Engineer: The target is a universal stress protein from Alphaproteobacteria, possibly just one domain of it: MKIMVPVDGSQPSLRAVKLAIAMTRQEPKSEVALVNVQNTGTLEFGDLGAATPTLLEQAAAEEGTAALKKAIALCKAAKVKFSTDIEMGPIAQTAIRIGKKRRVDHIVMGTRGLGGVRGLLLGSVTTALVHLATVPVTLVK

The starting minibinder is: DIELLLEKLAKILINLDKVAEKDEEAEFFITVDKDENGVLLMIIFKKAKGGYVLAKVYPETGEQEVLGYKAEGGALENLIEVLEKVKEVLNQ

Structure prediction before any mutation:
């Protein structure tokens, strides 16, 4: 079983990683695919939007590595087979594309993340992933 | 309709969270899946003392099936409440 976990460094995303690890213990040859998507968006103002593609790629790699740090530590401590992907793009659509490319069987994710609306149980990224997914999606509070 | 599904899912999550708050060692998970009968929810609600309920729910038809339960640690009332709350949401 290959379980994709979208990770943004938030506590709900880390709880999702912990559940995914527990699920792999029930299935032989299972692994966790840790996925971080950086939405760099359009810069609001100025010549900073003229930054070179290399500078944007470096910033995305640094921020993605930081977001995955604790998730990687959890997988290593549990001695679970895992992979990491850091990509730029629209978060839900990019995560779904990565999951299909990697042929994941299951998605485990938090009900809220850094992009979630305050007071709502389901975040906007979570809502979009539930809508777009073609594999089972387990929601962690 | 996906919008109706998401609305029912959010209401189920809110109501199960309220049931879990009554017992700080309780937790639940919901898996959204699809089969030959359409969209389904797999719901597990469990307590640290070992009680649990596992249910399959079809939000479009309101059909529920209890796949397993264990009424240990005084969990019976919570398990019944979980099933009733899900039914209430599906009838809205």

Analyst: All the structures and shifts in binding here come from computation, and none from measurement.

Engineer: What happens with Ala10 to Asn and Leu13 to Pro in the binder's first helix, plus Phe29 to Glu in its first strand?

Analyst: The mutant comes out far behind in the prediction, with no reliable bound structure. In the starting design, Ala10 grazes the target's Leu121 and Leu122, Leu13 rests against both, and Phe29 lies on the target's Leu19. Proline tends to break helices and glutamate is a poor partner for leucine, so either could be responsible.

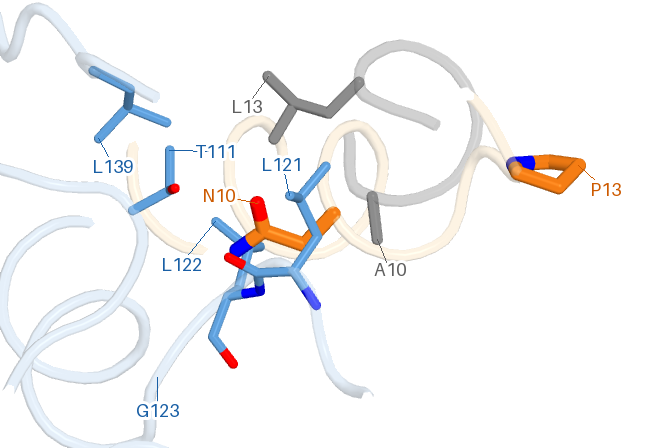
Leu13 to Pro and Ala10 to Asn near the target's Leu121 and Leu122, with old side chains gray, new ones orange and target residues blue. In every panel, a dashed line is a polar contact in that particular model; the text goes by what most predictions agree on, which may be fewer bonds.

Engineer: How about Asp17 to Asn in the first helix, with Asp33 to Ala in the first strand?

Analyst: That pair is predicted to weaken binding. Asp17 forms a salt bridge with the target's Lys141, which neutral Asn only brushes. Ala33 still meets the target's Pro136. The binder also shifts: its Leu9 leaves the target's Leu122 and Leu139, while its Lys34 hydrogen-bonds to the backbone of the target's His131 and its Leu76 reaches the target's Ala22 and Met23. Those gains apparently don't cover the losses.

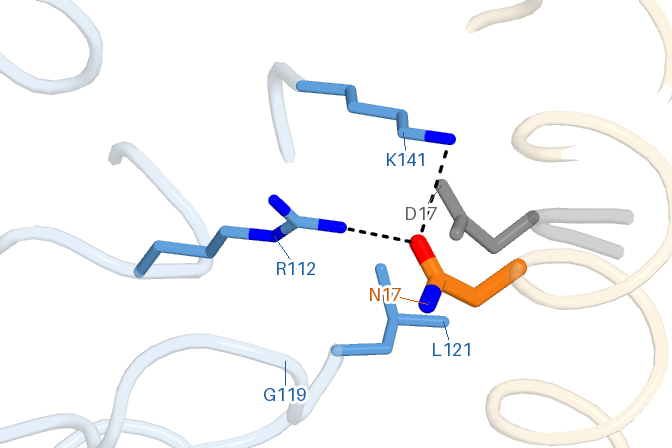
Asp17 to Asn beside the target's Gly119, Leu121 and Lys141.

Engineer: And Ala10 to Gly and Ile14 to Glu in the helix, with Thr31 to Val in the strand?

Analyst: Predicted binding is much worse. Thr31 sits against the target's Pro136, Val137 and Thr138, and hydrogen-bonds to Thr138. Valine has a similar shape but no hydroxyl, and keeps only the packing on Thr138. Glycine may also loosen the helix, where Leu13 loses the target's Leu121. Position 14 just skims that leucine before and after.

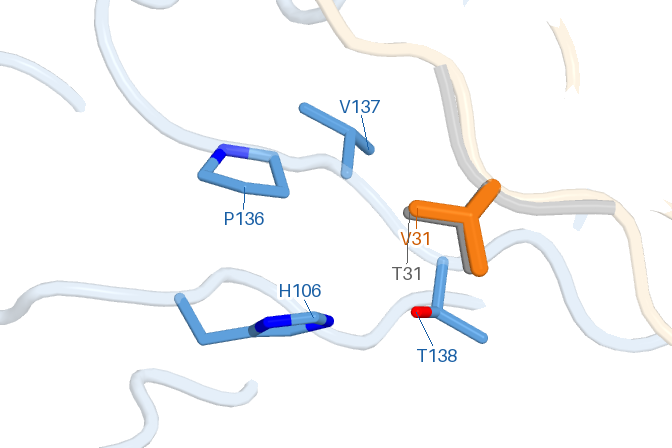
Thr31 to Val facing the target's Pro136, Val137 and Thr138.

Engineer: What about Ile14 to Glu and Asn15 to Glu in the helix, with Phe29 to Tyr?

Analyst: This mutant comes out ahead in the prediction and becomes the baseline, with all three changes carried forward. Tyr29 keeps the ring against the target's Leu19 and also reaches its Val140, though the binder's Thr31 slips off the target's Pro136. Glu14 hardly meets the target, and position 15 has no lasting contact either way. The ring's extra reach may help, as may a more polar helix surface, but their effects can't be separated.

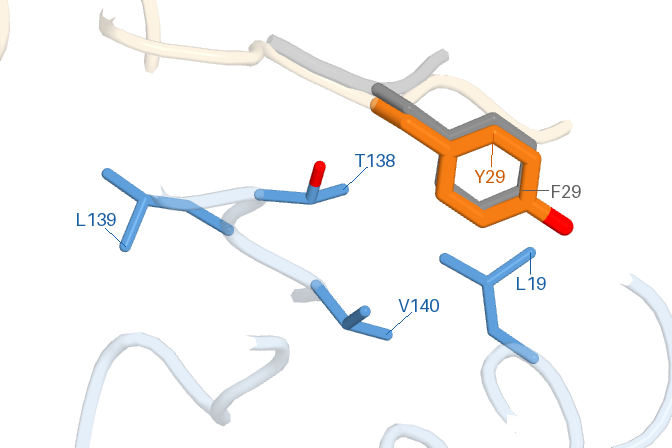
Phe29 to Tyr beside the target's Leu19 and Val140.

Engineer: What do Ala26 to Ser, in a binder loop, and Leu40 to Tyr, in its second strand, do?

Analyst: They are predicted to weaken binding. Neither position holds a contact with the target before or after, so the interface offers no explanation. An effect on the binder's own fold is possible.

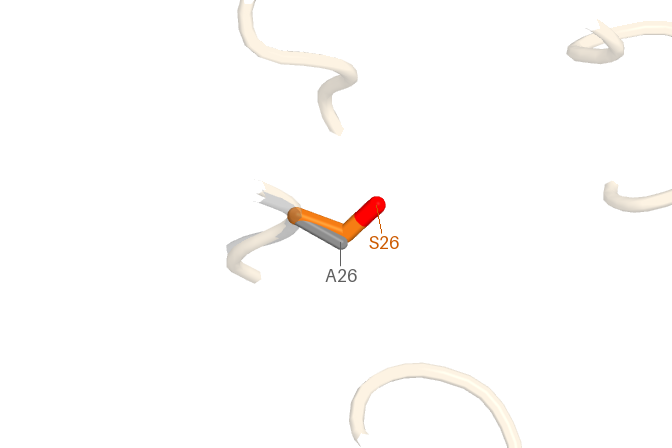
Ala26 to Ser, with no target residue near enough to draw.

Engineer: Suppose we take Leu6 to Phe in the first helix, and Phe28 to Tyr and Ile30 to Tyr in the first strand.

Analyst: The mutant falls far behind in the prediction, and its placement on the target is uncertain. In the baseline, Leu6 fits against Thr127 and Val130 on a target helix, Phe28 leans on the target's Lys141, and Ile30 pairs backbone to backbone with the target's Leu139. Every replacement is larger, so crowding could upset the helix contact or the strand pairing.

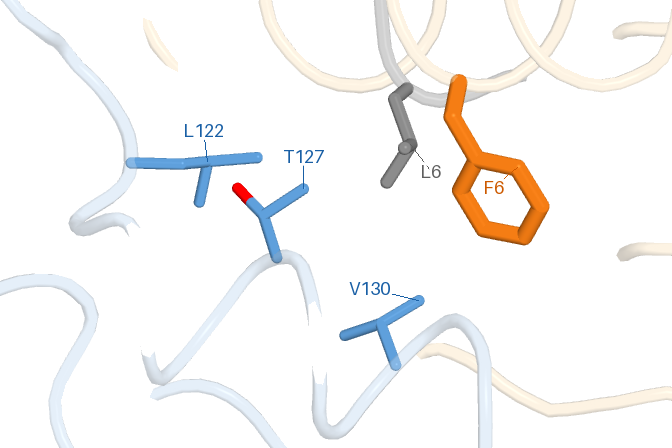
Leu6 to Phe near the target's Leu122, Thr127 and Val130.

Engineer: And Ile43 to Glu in the binder's second strand, with Tyr69 to Phe in its fourth?

Analyst: The model expects much worse binding and gives no trustworthy complex. Neither original residue has a stable contact with the target. If Ile43 belongs to the binder's core, a charge there could undermine the fold that presents the interface, but that is an inference.

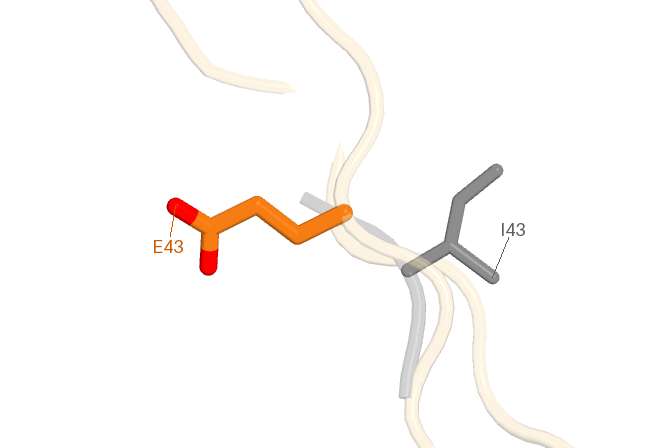
Ile43 to Glu, with no target residue in range.

Engineer: How do Ala10 to Met, Asp17 to Glu and Tyr29 to Met fare?

Analyst: Together they are predicted to weaken binding sharply. Glu17 preserves the salt bridge to the target's Lys141, so that bond alone isn't enough. Met29 keeps the target's Leu19 but loses Val140. Ala10 nestles against the target's Leu122, whereas Met10 only grazes Leu121, and the binder's Leu9 loses the target's Leu139. A long side chain at 10 may displace the helix, and a flexible one at 29 may cover less than a ring.

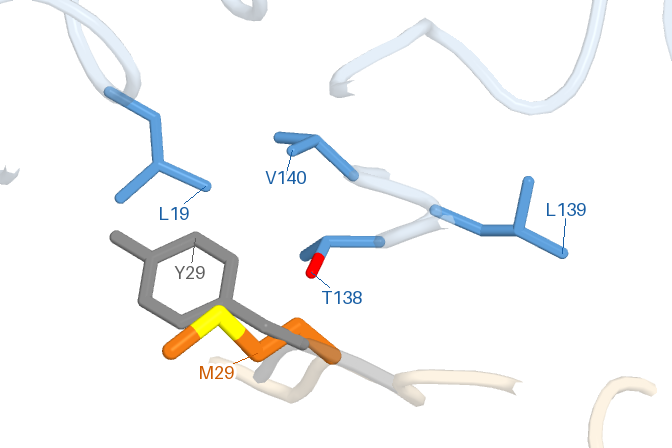
Tyr29 to Met near the target's Leu19 and Val140.

Engineer: What of Ile2 to Leu and Glu14 to Lys in the first helix, with Asp33 to Leu?

Analyst: The prediction puts this mutant behind the baseline. Leu2 still lies against the target's His131, Leu33 still meets its Pro136, and Lys14 makes fuller contact with its Leu121. With those contacts kept, the cause is unclear, although the changes at 14 and 33 both make the binder less negative.

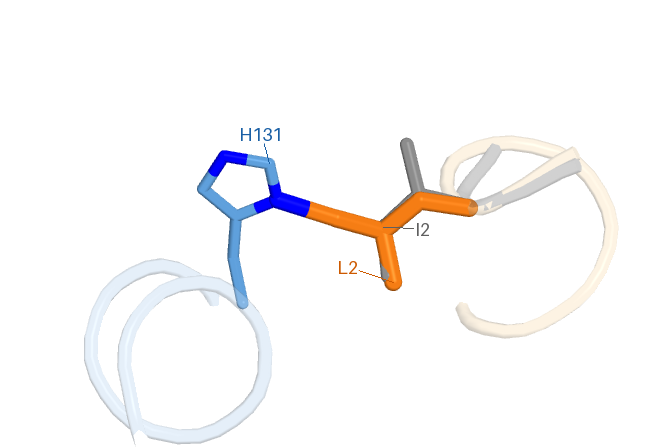
Ile2 to Leu against the target's His131.

Engineer: And Lys46 to Phe in the binder's second strand, with Gln64 to Met in its fourth?

Analyst: That mutant is predicted to bind better, so both changes enter the baseline. Neither position contacts the target consistently, before or after, but the binder's Tyr29 gains packing against the target's Thr138. The more hydrophobic side chains may steady the binder's sheet and help seat its first strand, though the contacts don't establish that.

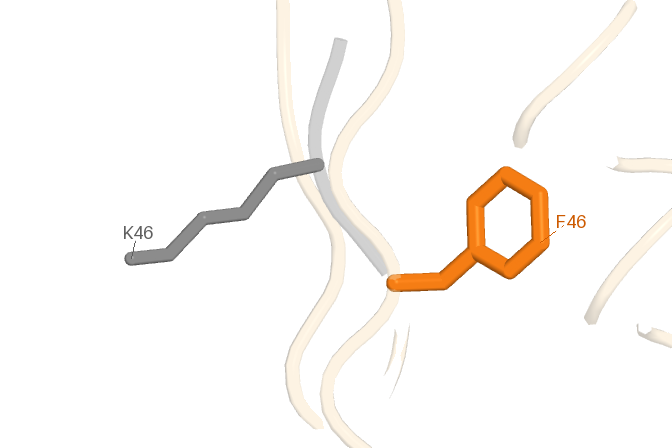
Lys46 to Phe, with no target residue close enough to show.

Engineer: What follows from Leu9 to Met and Asp17 to Arg, both in the first helix?

Analyst: Predicted binding weakens greatly. Leu9 spans the target's Leu122 and Leu139, but Met9 keeps only Leu139, and the binder's Leu13 loses the target's Thr111 and Leu122. Arg17 still touches the target's Lys141, now setting one positive charge beside another. Poorer hydrophobic fit and repulsion could both contribute.

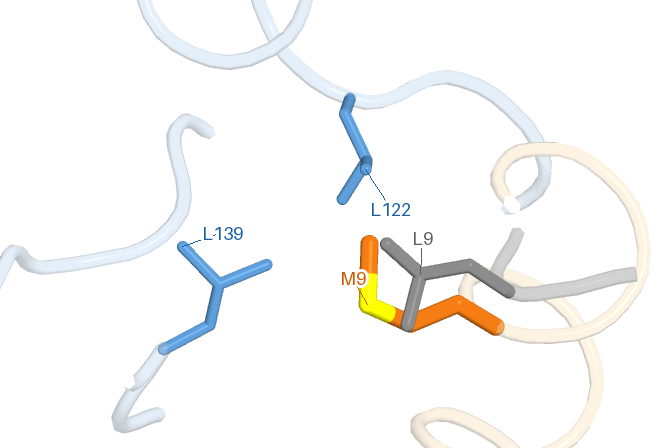
Leu9 to Met near the target's Leu122 and Leu139.

Engineer: How about Tyr29 to Trp with Thr31 to Asp, along the first strand?

Analyst: The mutant lands far behind in the prediction, without a dependable binding pose. In the baseline, both residues press on the target's Thr138, with Thr31 supplying a hydrogen bond and Tyr29 also covering the target's Leu19. Tryptophan may be too bulky, and aspartate is charged and less suited to a strand than threonine.

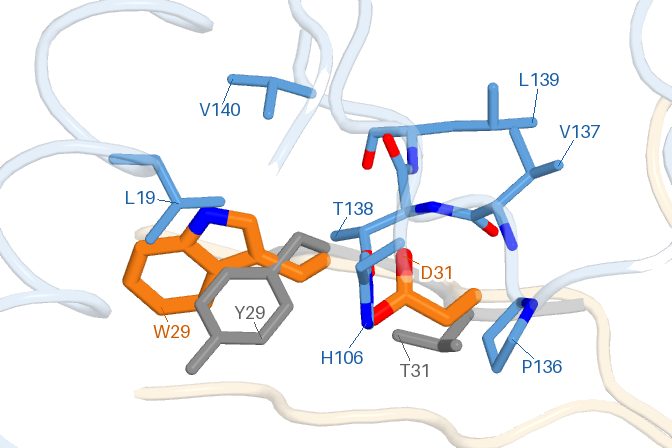
Tyr29 to Trp and Thr31 to Asp near the target's Leu19 and Thr138.

Engineer: What if we make Glu14 to Ile and Tyr29 to Phe, restoring two starting residues?

Analyst: The prediction is about level, and the baseline stays. Phe29 covers the target's Leu19 and Thr138 just as Tyr does, suggesting the hydroxyl is dispensable. Ile14 adds a contact with the target's Leu121, with no net gain for the pair.

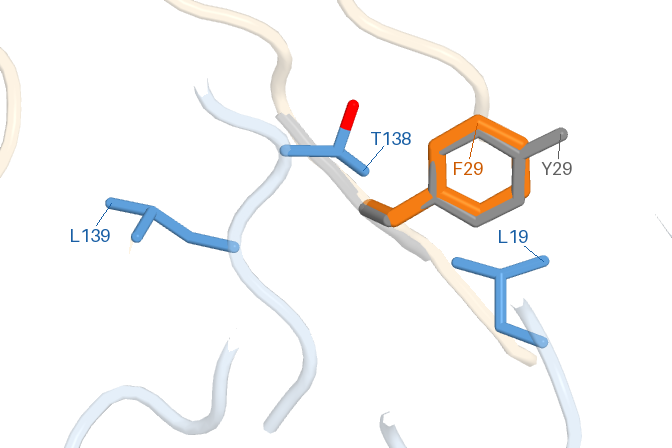
Tyr29 to Phe beside the target's Leu19 and Thr138.

Engineer: And Glu27 to Gly and Tyr29 to His in the first strand, with Ala48 to Val in the second?

Analyst: Predicted binding is essentially unchanged, so these aren't kept. His29 holds the target's Leu19 and Thr138 and adds Val140, while the binder's Phe28 gains a backbone hydrogen bond with the target's Lys141. Positions 27 and 48 stay off the interface. A smaller, more polar ring seems to serve at 29.

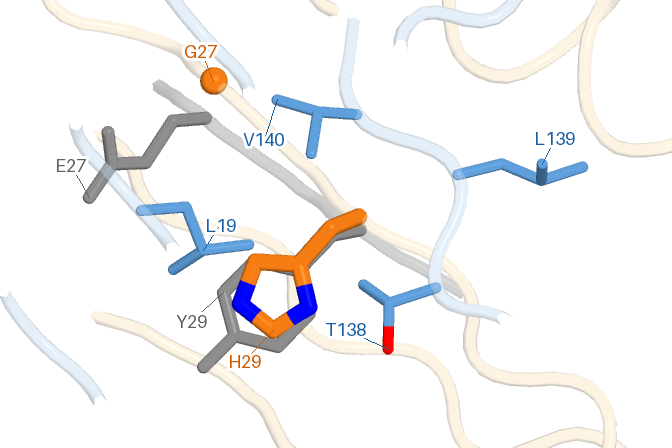
Tyr29 to His and Glu27 to Gly, with the target's Leu19, Thr138 and Val140.

Engineer: What about Tyr29 to His with Met64 to Gln?

Analyst: It roughly ties in the prediction, leaving the baseline in place. Histidine again lies on the target's Leu19 and Thr138, and position 64 remains out of contact. This hints that Phe46 matters more than Met64 in their joint gain, though the accompanying change at 29 leaves that open.

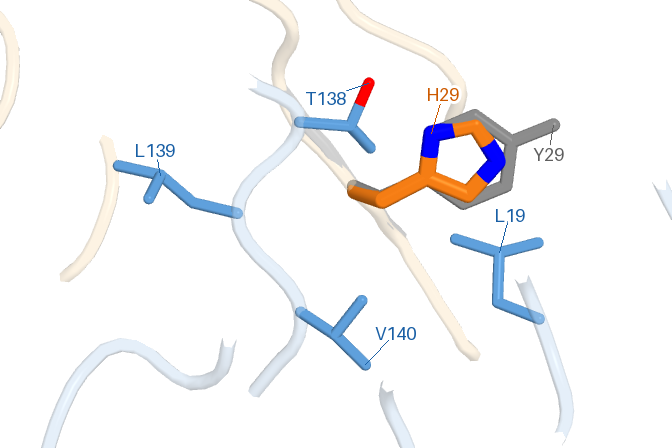
Tyr29 to His next to the target's Leu19 and Thr138.

Engineer: And Phe28 to Leu, Tyr29 to Asp and Asp33 to Asn, all in the first strand?

Analyst: This mutant is predicted to bind worse. Leu28 keeps the contact with the target's Lys141 and adds a backbone hydrogen bond, and Asn33 stays on the target's Pro136. Asp29, however, only skims Leu19, Thr138 and nearby target residues. Trading a ring for a short, charged side chain is the likeliest cause.

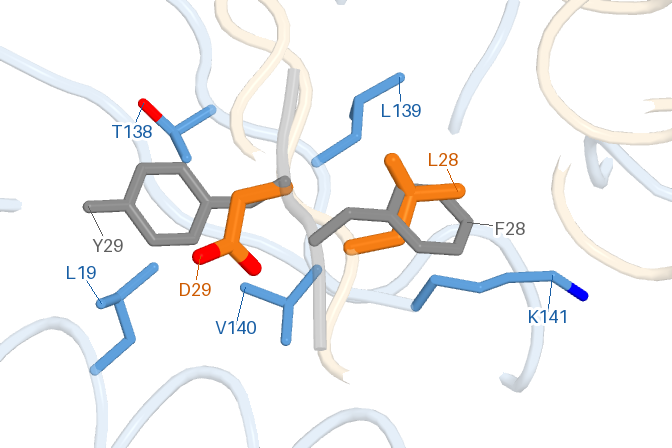
Tyr29 to Asp and Phe28 to Leu near the target's Leu19, Thr138 and Lys141.

Engineer: How does Leu9 to Arg do alongside Thr31 to Val and Val32 to Ile?

Analyst: It trails far behind in the prediction, and no convincing complex emerges. Arginine brings a charge to where Leu9 meets the target's Leu122 and Leu139. Val31 cannot make threonine's side-chain hydrogen bond to the target's Thr138. Isoleucine adds bulk where Val32 fits against the target's Val130 and pairs with the backbone of its Val137. Any of these could contribute.

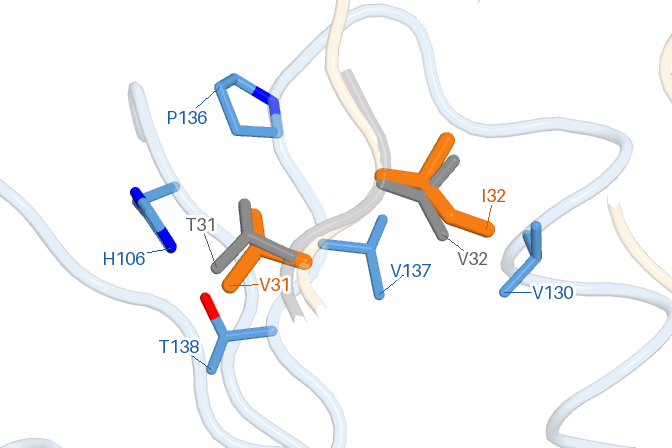
Thr31 to Val and Val32 to Ile near the target's Val130, Val137 and Thr138.

Engineer: And Ala10 to Trp with Thr31 to Gly?

Analyst: They are predicted to weaken binding severely, with no reliable pose. Ala10 lightly touches the target's Leu122, and tryptophan may not fit there. Glycine removes the side chain that bonds to the target's Thr138 and makes the strand more flexible.

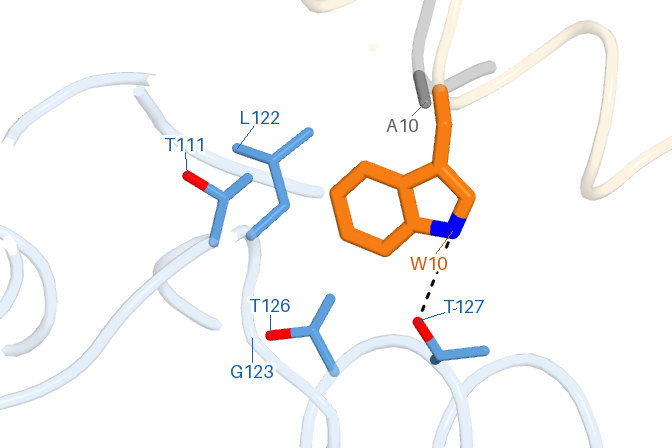
Ala10 to Trp near the target's Thr111, Leu122 and Thr127.

Engineer: Which design is best overall?

Analyst: The baseline carrying Ile14 to Glu, Asn15 to Glu, Phe29 to Tyr, Lys46 to Phe and Gln64 to Met. It is predicted to bind far better than the start, with a confidently modelled interface: DIELLLEKLAKILEELDKVAEKDEEAEFYITVDKDENGVLLMIIFFKAKGGYVLAKVYPETGEMEVLGYKAEGGALENLIEVLEKVKEVLNQ

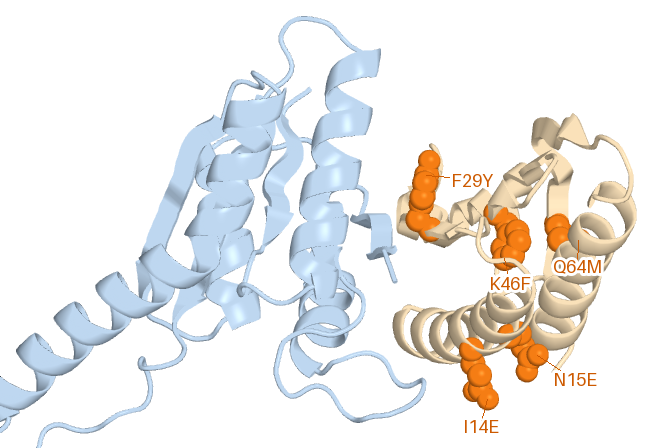
The final complex, with the target pale blue, the binder pale orange and side chains that differ from the start as orange spheres.

Engineer: So what does this target want from a binder?

Analyst: The predictions favor a strand paired with the target's sheet and a hydrophobic helix face beside it. The binder's Ile30 and Val32 make backbone hydrogen bonds to the target's Leu139 and Val137. Between them, threonine at 31 suits the target's Thr138. Position 29 favors a moderate ring, Tyr, Phe or His, over the target's Leu19, while Phe28 and Asp33 flank these, meeting the target's Lys141 and Pro136.

On the helix, the favored residues are aliphatic: Ile2 against the target's His131, Leu6 against Thr127 and Val130, Leu9 against Leu122 and Leu139, and Leu13 against Thr111 and Leu122. Alanine is favored at 10, and aspartate at 17 near the target's Lys141.

The predictions argue against proline in the helix, bulk at 6 or 10, charge at 9, 29 or 43, a positive residue at 17, and replacing Thr31. Since the changes all come in groups, each preference is an inference. Positions away from the interface deserve attention too, as changes there move predicted binding in both directions.